The target is the quinol monooxygenase YgiN, from the Terrabacteria group.

Its sequence: MLIIAGSLRVAPEDRDGYVASLDNLIRTTRAKPGCLDFVIAADPVDPGRVNLLERWESEELLAAHQATADVPEPVTEILTDTVRKYSIASVGPVF

The starting antibody Fv, numbered sequentially along each chain: VH: QVQLVQSGAEVKKPGSSVKVSCKASGYTFSLHWMHWVRQAPGQGLEWIGVINNFFGLIAYNQKFKGRATITADKSTSTAYMELSSLRSEDTAVYYCARRTYVKETKGAYIDVWGQGTLVTVSS VL: QIQLTQSPSSLSASVGDRVTITCSASSSSDLFYWYQQKPGKAPKAWIYKVTNLVSGVPSRFSGSGSGTDYTLTISSLQPEDFATYYCQQKYDNTYTFGGGTKVEIK

A model of the two together, with the target as the first chain:
Amino acid sequence: MLIIAGSLRVAPEDRDGYVASLDNLIRTTRAKPGCLDFVIAADPVDPGRVNLLERWESEELLAAHQATADVPEPVTEILTDTVRKYSIASVGPVF
Amino acid sequence: QVQLVQSGAEVKKPGSSVKVSCKASGYTFSLHWMHWVRQAPGQGLEWIGVINNFFGLIAYNQKFKGRATITADKSTSTAYMELSSLRSEDTAVYYCARRTYVKETKGAYIDVWGQGTLVTVSS
Amino acid sequence: QIQLTQSPSSLSASVGDRVTITCSASSSSDLFYWYQQKPGKAPKAWIYKVTNLVSGVPSRFSGSGSGTDYTLTISSLQPEDFATYYCQQKYDNTYTFGGGTKVEIK
């Protein structure tokens, strides 16, 4: 199991339009084999920040998603990105 | 200074594969899209595909789907295009090309090209 | 897949002439581009988003069109404008080039 998580920044005035432009990417990706979760959302307190979380069953299913792209046209410049891929060794309750 | 430096020319036999590299420098690799375009000698431009280096998403020209594989390595700022089952008509100069965004027009265009990699497929 | 028919395939013109190159798509485009290429060199983006000149492109160039029909115009041809011009469209995340128009000195 894999997690892709982090944040990106855009100009605050462009953030909501950017997130809205990803609607189709979100809907189509959530329907793909092996997609357990796919979230791209405006941060509720930082107006320039967008949060990203993906969960995938396997490397192969992630790669298949990446190769069958709905690649959205850029609607704004991404200024920074902290997004990383994490290979999950174990999953358990928070406590 | 933004640069795209491609791997050197290659001579290949029919049925083999080629992998062309494109090393980026002078900018944050993950924040720009990378196109692959080829041009056969004396012919026009042909789009192969594009990778969104932030999401890792790839779109291919249908003609190359199943033969072309576009990848990127963010840690080395290097994009790759591999073409399998080579034929003589795959002889071409292969370009990587960076796409940039212009906020004022809300548009994007290719602003930097690699120097090109000649791939010759001959028996 | 969308096809672009670029016309003419070549033309000869004199310095100072008005030059018009057309590009017709088999169906409507999301976005439209023009490129200039000189022999032995990589292409350069010339016009993007139908009408926008890339930085450094002379104002004698203009782009127009909508739907399936697009035009590149050079109002007064200069010696440095002799090149091959390609149109390109984007539709549904894929890109297609036209066949090119070679502009030669008469």

Every structure and every change in binding here is a computational prediction, with no measurement behind it.

Our first step combines heavy-chain S30G and F55N, and predicted affinity falls sharply. In the starting design, Ser30 hydrogen-bonds to target Asp81, while Phe55 rests against target Ile40 and Leu52. Glycine has no hydroxyl, and asparagine is a poor match for a hydrophobic patch, but the variant cannot be placed reliably, so either explanation is an inference. The starting design remains our template, the best so far.

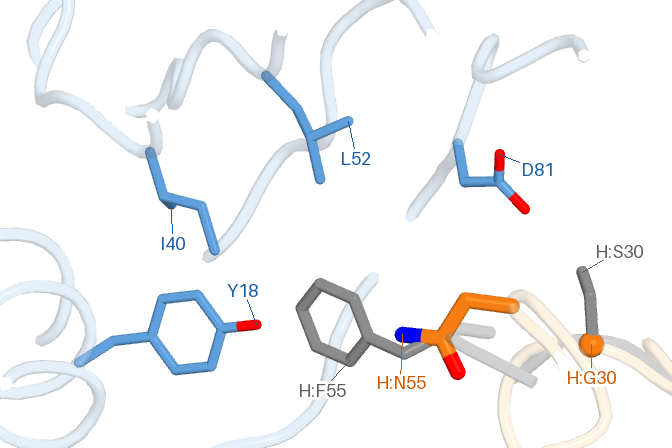
Heavy-chain S30G and F55N are laid onto the earlier pose near target Tyr18, Ile40, Leu52 and Asp81, with old side chains gray, new ones orange and the target blue. Throughout, dashed lines are the polar contacts of just the one model drawn; some don't hold up in repeat predictions, and the text doesn't count them.

Next come heavy-chain L31H and F54L, which together rank higher. Leu31 lay against target Ile78. Histidine keeps that contact, reaches Thr80, and hydrogen-bonds to Asp81 and the Ile78 backbone. The smaller Leu54 still meets target Leu8, Ile78 and Asp81, though no longer Val83. This step alone cannot divide the credit, and both mutations enter the template.

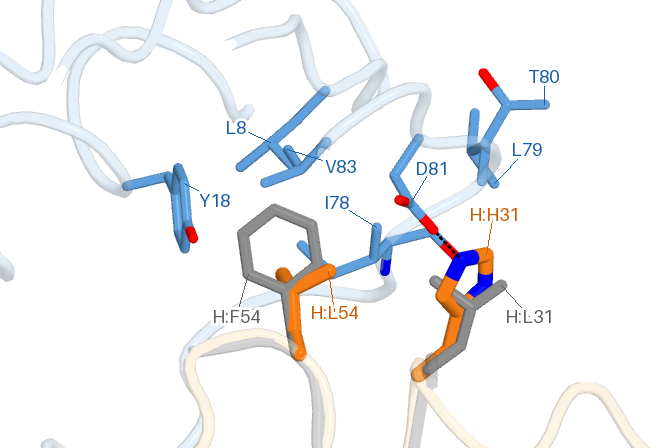
Heavy-chain L31H and F54L appear with target Leu8, Ile78, Thr80, Asp81 and Val83.

Pairing heavy-chain R99W with light-chain Y33T leaves predicted affinity about level. Tryptophan trades the arginine's salt bridge to target Glu73 for contact with Pro74. Glu73 also loses its hydrogen bonds from light-chain Tyr33 and Tyr95. Perhaps the new nonpolar contact offsets these polar losses. We keep the template.

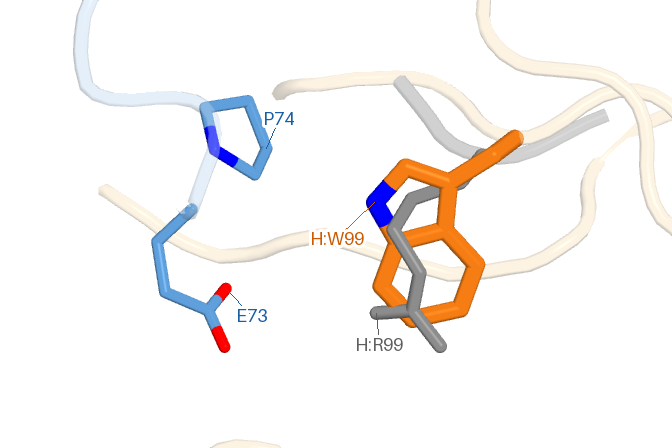
Heavy-chain R99W is shown beside target Glu73 and Pro74.

Now heavy-chain H31L restores the original leucine, and the design ranks about the same. The histidine's hydrogen bonds disappear, contact with target Ile78 and Thr80 persists, and heavy-chain Lys74 gains a hydrogen bond to the backbone of target Val83. Since this variant differs from the start only by F54L, that mutation probably supplied much of the earlier gain. The template retains His31.

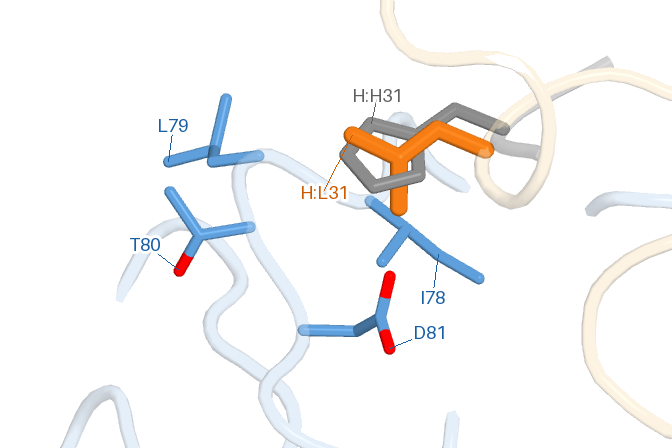
Heavy-chain H31L lies along target Ile78, Leu79, Thr80 and Asp81.

Heavy-chain G56N, in CDR-H2, is computed to be roughly neutral. Where glycine only grazed target Gln66, asparagine leans on it and forms a hydrogen bond. Such a bond may merely repay the cost of taking both amides away from water. The mutation is not carried forward.

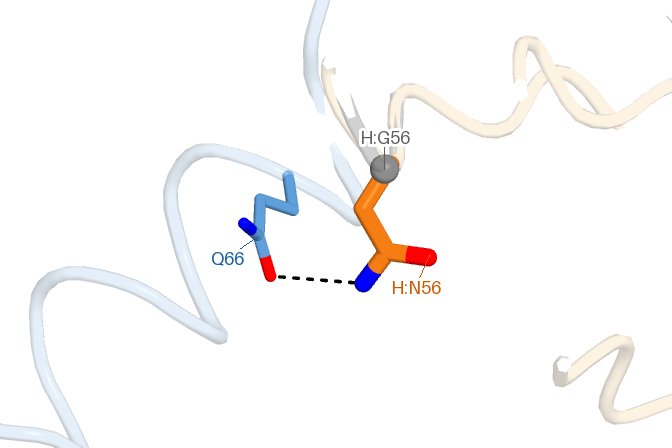
Heavy-chain G56N is drawn with target Gln66.

The next step makes heavy-chain S30D and A59V, and is predicted to destabilize the complex strongly. Ser30 was at the edge of contact with target Asp81, and aspartate puts another negative charge there. Val59 meets target Val71 more fully than alanine did, while light-chain Asn93 loses its hydrogen bond to the backbone of target Ala69. Charge repulsion is a plausible cause, although the valine may contribute. Neither is kept.

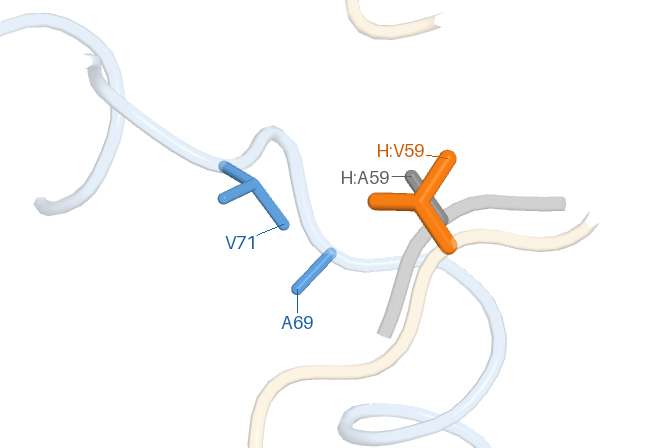
Heavy-chain A59V sits near target Ala69 and Val71.

With heavy-chain W33H, in CDR-H1, predicted affinity rises substantially. Tryptophan spread across target Val71, Pro72, Glu73 and Pro74, whereas histidine rests on Pro74 alone. The contacts do not explain the gain, though a smaller, more polar ring may be easier to accommodate beside this acidic loop. As a single mutation it earns the credit, and His33 joins the template.

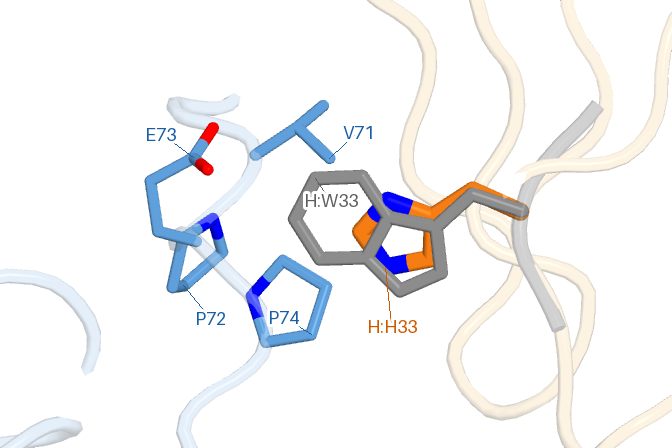
Heavy-chain W33H faces target Val71, Pro72, Glu73 and Pro74.

We then combine heavy-chain H31R with light-chain L31V, and the design ranks far lower. Arginine touches target Ile78 and Leu79 and bonds to the Leu79 backbone, but gives up the histidine's hydrogen bonds to Ile78 and Asp81. The light-chain valine still touches target Glu73. Heavy-chain Arg99 and Ala108 gain contact with target Pro74, evidently too little to compensate. The long arginine may fit poorly, but its effect is not isolated, and the template stands.

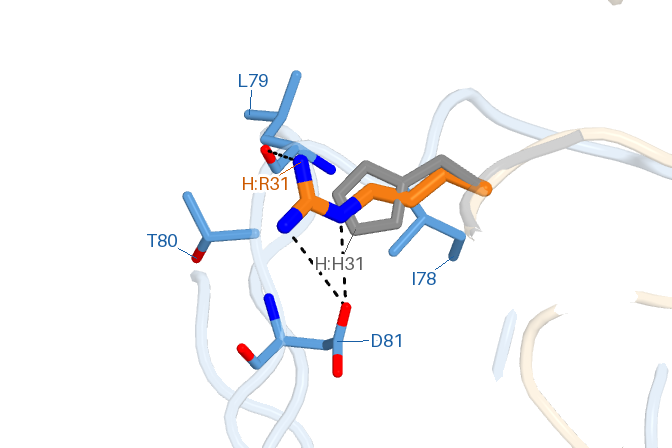
Heavy-chain H31R appears alongside target Ile78 through Asp81.

Heavy-chain H31L together with light-chain L31K is computed to be unfavorable. The new leucine lies along target Ile78 through Asp81 without the histidine's hydrogen bonds, and heavy-chain Tyr101 picks up contact with target Glu77. The lysine touches target Glu73, as its predecessor did, but forms no salt bridge despite the opposite charge. We set the pair aside.

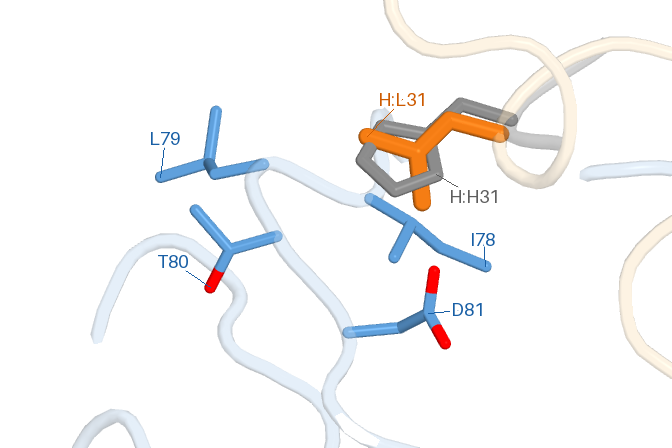
Heavy-chain H31L is seen with target Ile78, Leu79, Thr80 and Asp81.

Taking heavy-chain H31L by itself, we get a design predicted to bind more weakly. The heavy-chain contacts shift just as in the previous step, so the lysine is not needed to explain that loss. Recall that this same mutation was neutral when the heavy chain carried Trp33. The hydrogen bonds of His31 appear to matter more with His33 nearby, a reminder that a mutation's effect depends on its background. His31 stays.

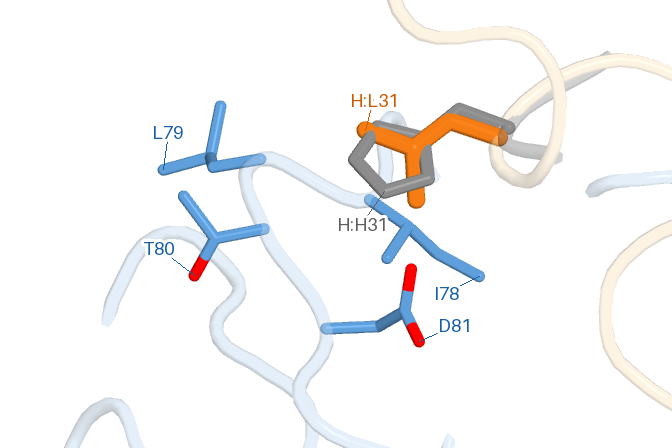
The single mutation heavy-chain H31L is drawn beside target Ile78 through Asp81.

Heavy-chain N52Q and Y101F make little difference to the ranking. Gln52 settles against target Val71, which asparagine hardly reached. Phe101 keeps the ring's contacts with target Pro74, Val75 and Thr76 but loses the hydrogen bond to the Val75 backbone, and heavy-chain Ala108 now meets Pro74. The tyrosine hydroxyl therefore seems dispensable, at least alongside this added packing. The template is unchanged.

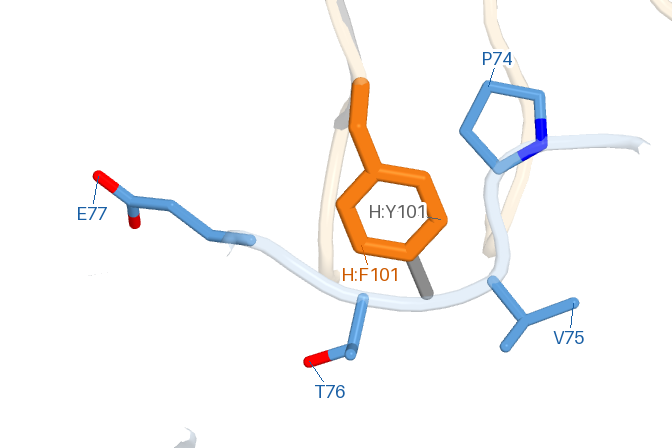
Heavy-chain Y101F is shown with target Pro74, Val75, Thr76 and Glu77.

For heavy-chain H31T plus light-chain Y33H, predicted affinity holds roughly steady. Threonine preserves the hydrogen bond to the backbone of target Ile78 and touches Glu77, but drops the bond to Asp81. The light-chain mutation removes only a marginal contact with target Glu73. Elsewhere, heavy-chain Thr28 and His33 gain hydrogen bonds to the target backbone, while heavy-chain Tyr101 loses its own and Lys103 loses its salt bridge to target Glu13. These shifts may cancel, and neither mutation is adopted.

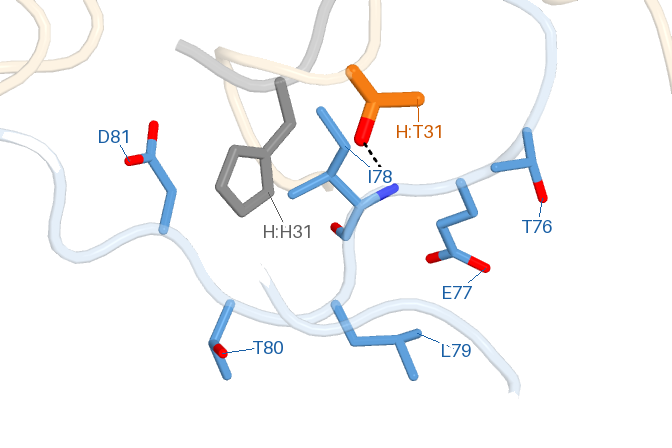
Heavy-chain H31T appears next to target Thr76 through Asp81.

Light-chain Y33D and K90P are computed to be about neutral as a pair. Lys90 made a salt bridge with target Glu73 and a hydrogen bond to the Val71 backbone. Proline makes neither, and Asp33 has no lasting contact with the target. Light-chain Asn93 does gain a hydrogen bond to target Asp70, which may compensate, or the salt bridge may simply be worth little. We continue with the same template.

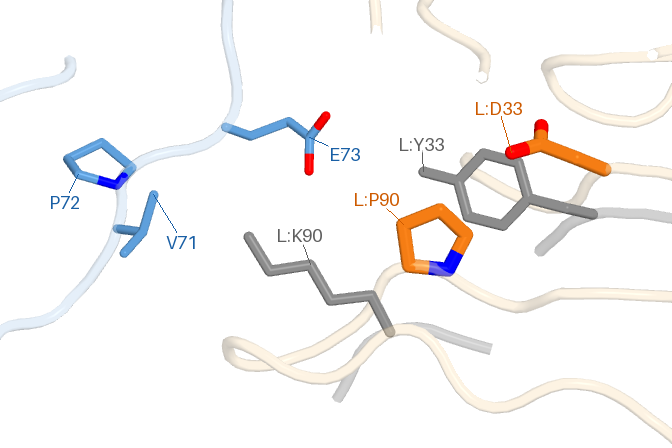
Light-chain Y33D and K90P are drawn with target Val71, Pro72 and Glu73.

With heavy-chain F55L and R99L, the design is predicted to bind more tightly. Leu55 lets go of target Ile40 but keeps Leu52 and the backbone hydrogen bond to Gln66. Leu99 exchanges the salt bridge to target Glu73 for contact with Pro74, which heavy-chain His33 no longer rests against. A compact hydrophobic side chain plausibly suits that proline ring, but either mutation could be responsible. Both enter the template.

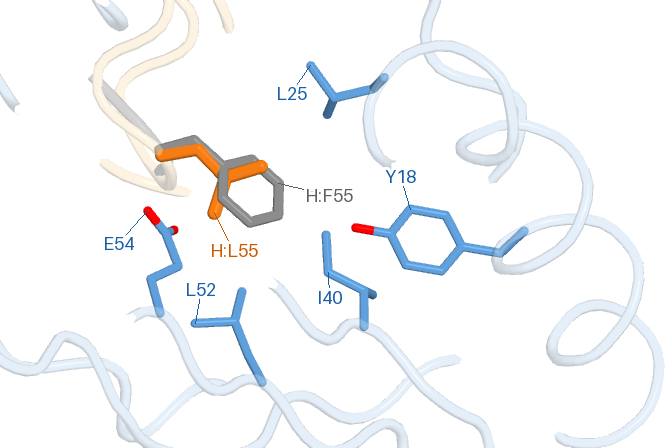
Heavy-chain F55L sits among target Tyr18, Leu25, Ile40, Leu52 and Glu54.

Heavy-chain G56R and Y101Q together rank lower. Arginine lies against target Gln66, which glycine only brushed. Glutamine leaves the tyrosine's site on target Pro74, Val75 and Thr76 for Glu77 and a hydrogen bond to the Ile78 backbone. Heavy-chain Val102 partly fills in, but heavy-chain Leu55 loses its bond to Gln66, and Lys103 its salt bridge to target Glu13. Losing the aromatic ring may be the cost, though the arginine cannot be excluded. Neither is retained.

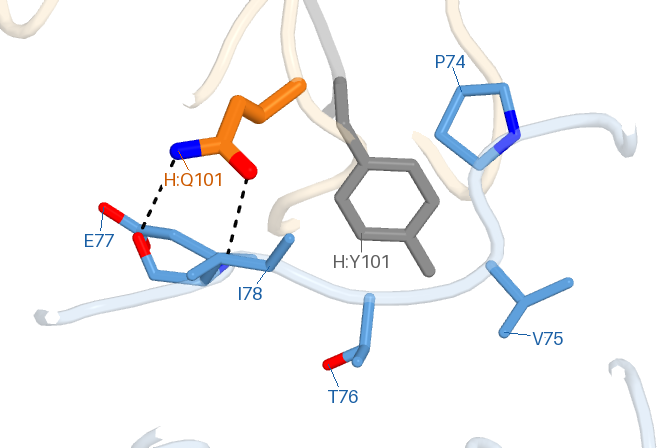
Heavy-chain Y101Q is shown along target Pro74 through Ile78.

The best design overall thus carries heavy-chain L31H, W33H, F54L, F55L and R99L, with the light chain unchanged. It ranks far higher than the start, and its interface is modelled with confidence.

Its sequence: VH: QVQLVQSGAEVKKPGSSVKVSCKASGYTFSHHHMHWVRQAPGQGLEWIGVINNLLGLIAYNQKFKGRATITADKSTSTAYMELSSLRSEDTAVYYCARLTYVKETKGAYIDVWGQGTLVTVSS VL: QIQLTQSPSSLSASVGDRVTITCSASSSSDLFYWYQQKPGKAPKAWIYKVTNLVSGVPSRFSGSGSGTDYTLTISSLQPEDFATYYCQQKYDNTYTFGGGTKVEIK

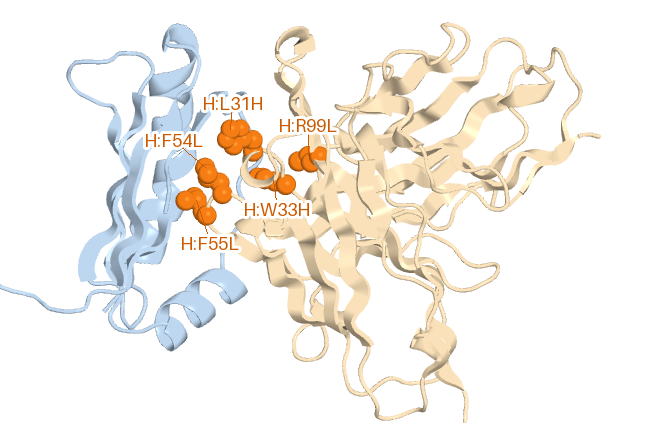
The whole final complex shows the target in pale blue, the binder in pale orange and the mutated side chains as orange spheres.

So what does this target want? In heavy-chain CDR-H1, the predictions favor histidine over tryptophan at position 33, the clearest single gain. Alongside it they favor a side chain at 31 that hydrogen-bonds to the backbone of target Ile78, as histidine does and threonine also can. In CDR-H2 they favor leucines at 54 and 55, against target Val83 and Leu52. In CDR-H3 they favor leucine at 99 and an aromatic ring at 101, around target Pro74, although these preferences rest on paired mutations.

The modelled interface also relies on heavy-chain Leu57 against target Leu25, the Ile58 backbone paired with target Gln66, and Lys103 bridging target Glu13 and Asp14, none of which was varied. Light-chain Leu31, Lys90, Asn93 and Tyr95 line the target loop from Ala69 to Glu73, yet individual salt bridges to Glu73 appear replaceable.

The predictions disfavor leucine at heavy-chain 31 once His33 is present. Less certainly, since each came with another mutation, they argue against heavy-chain glycine or aspartate at 30, beside target Asp81, arginine at 31, and polar amides at 55 or 101, where the target offers hydrophobic surface.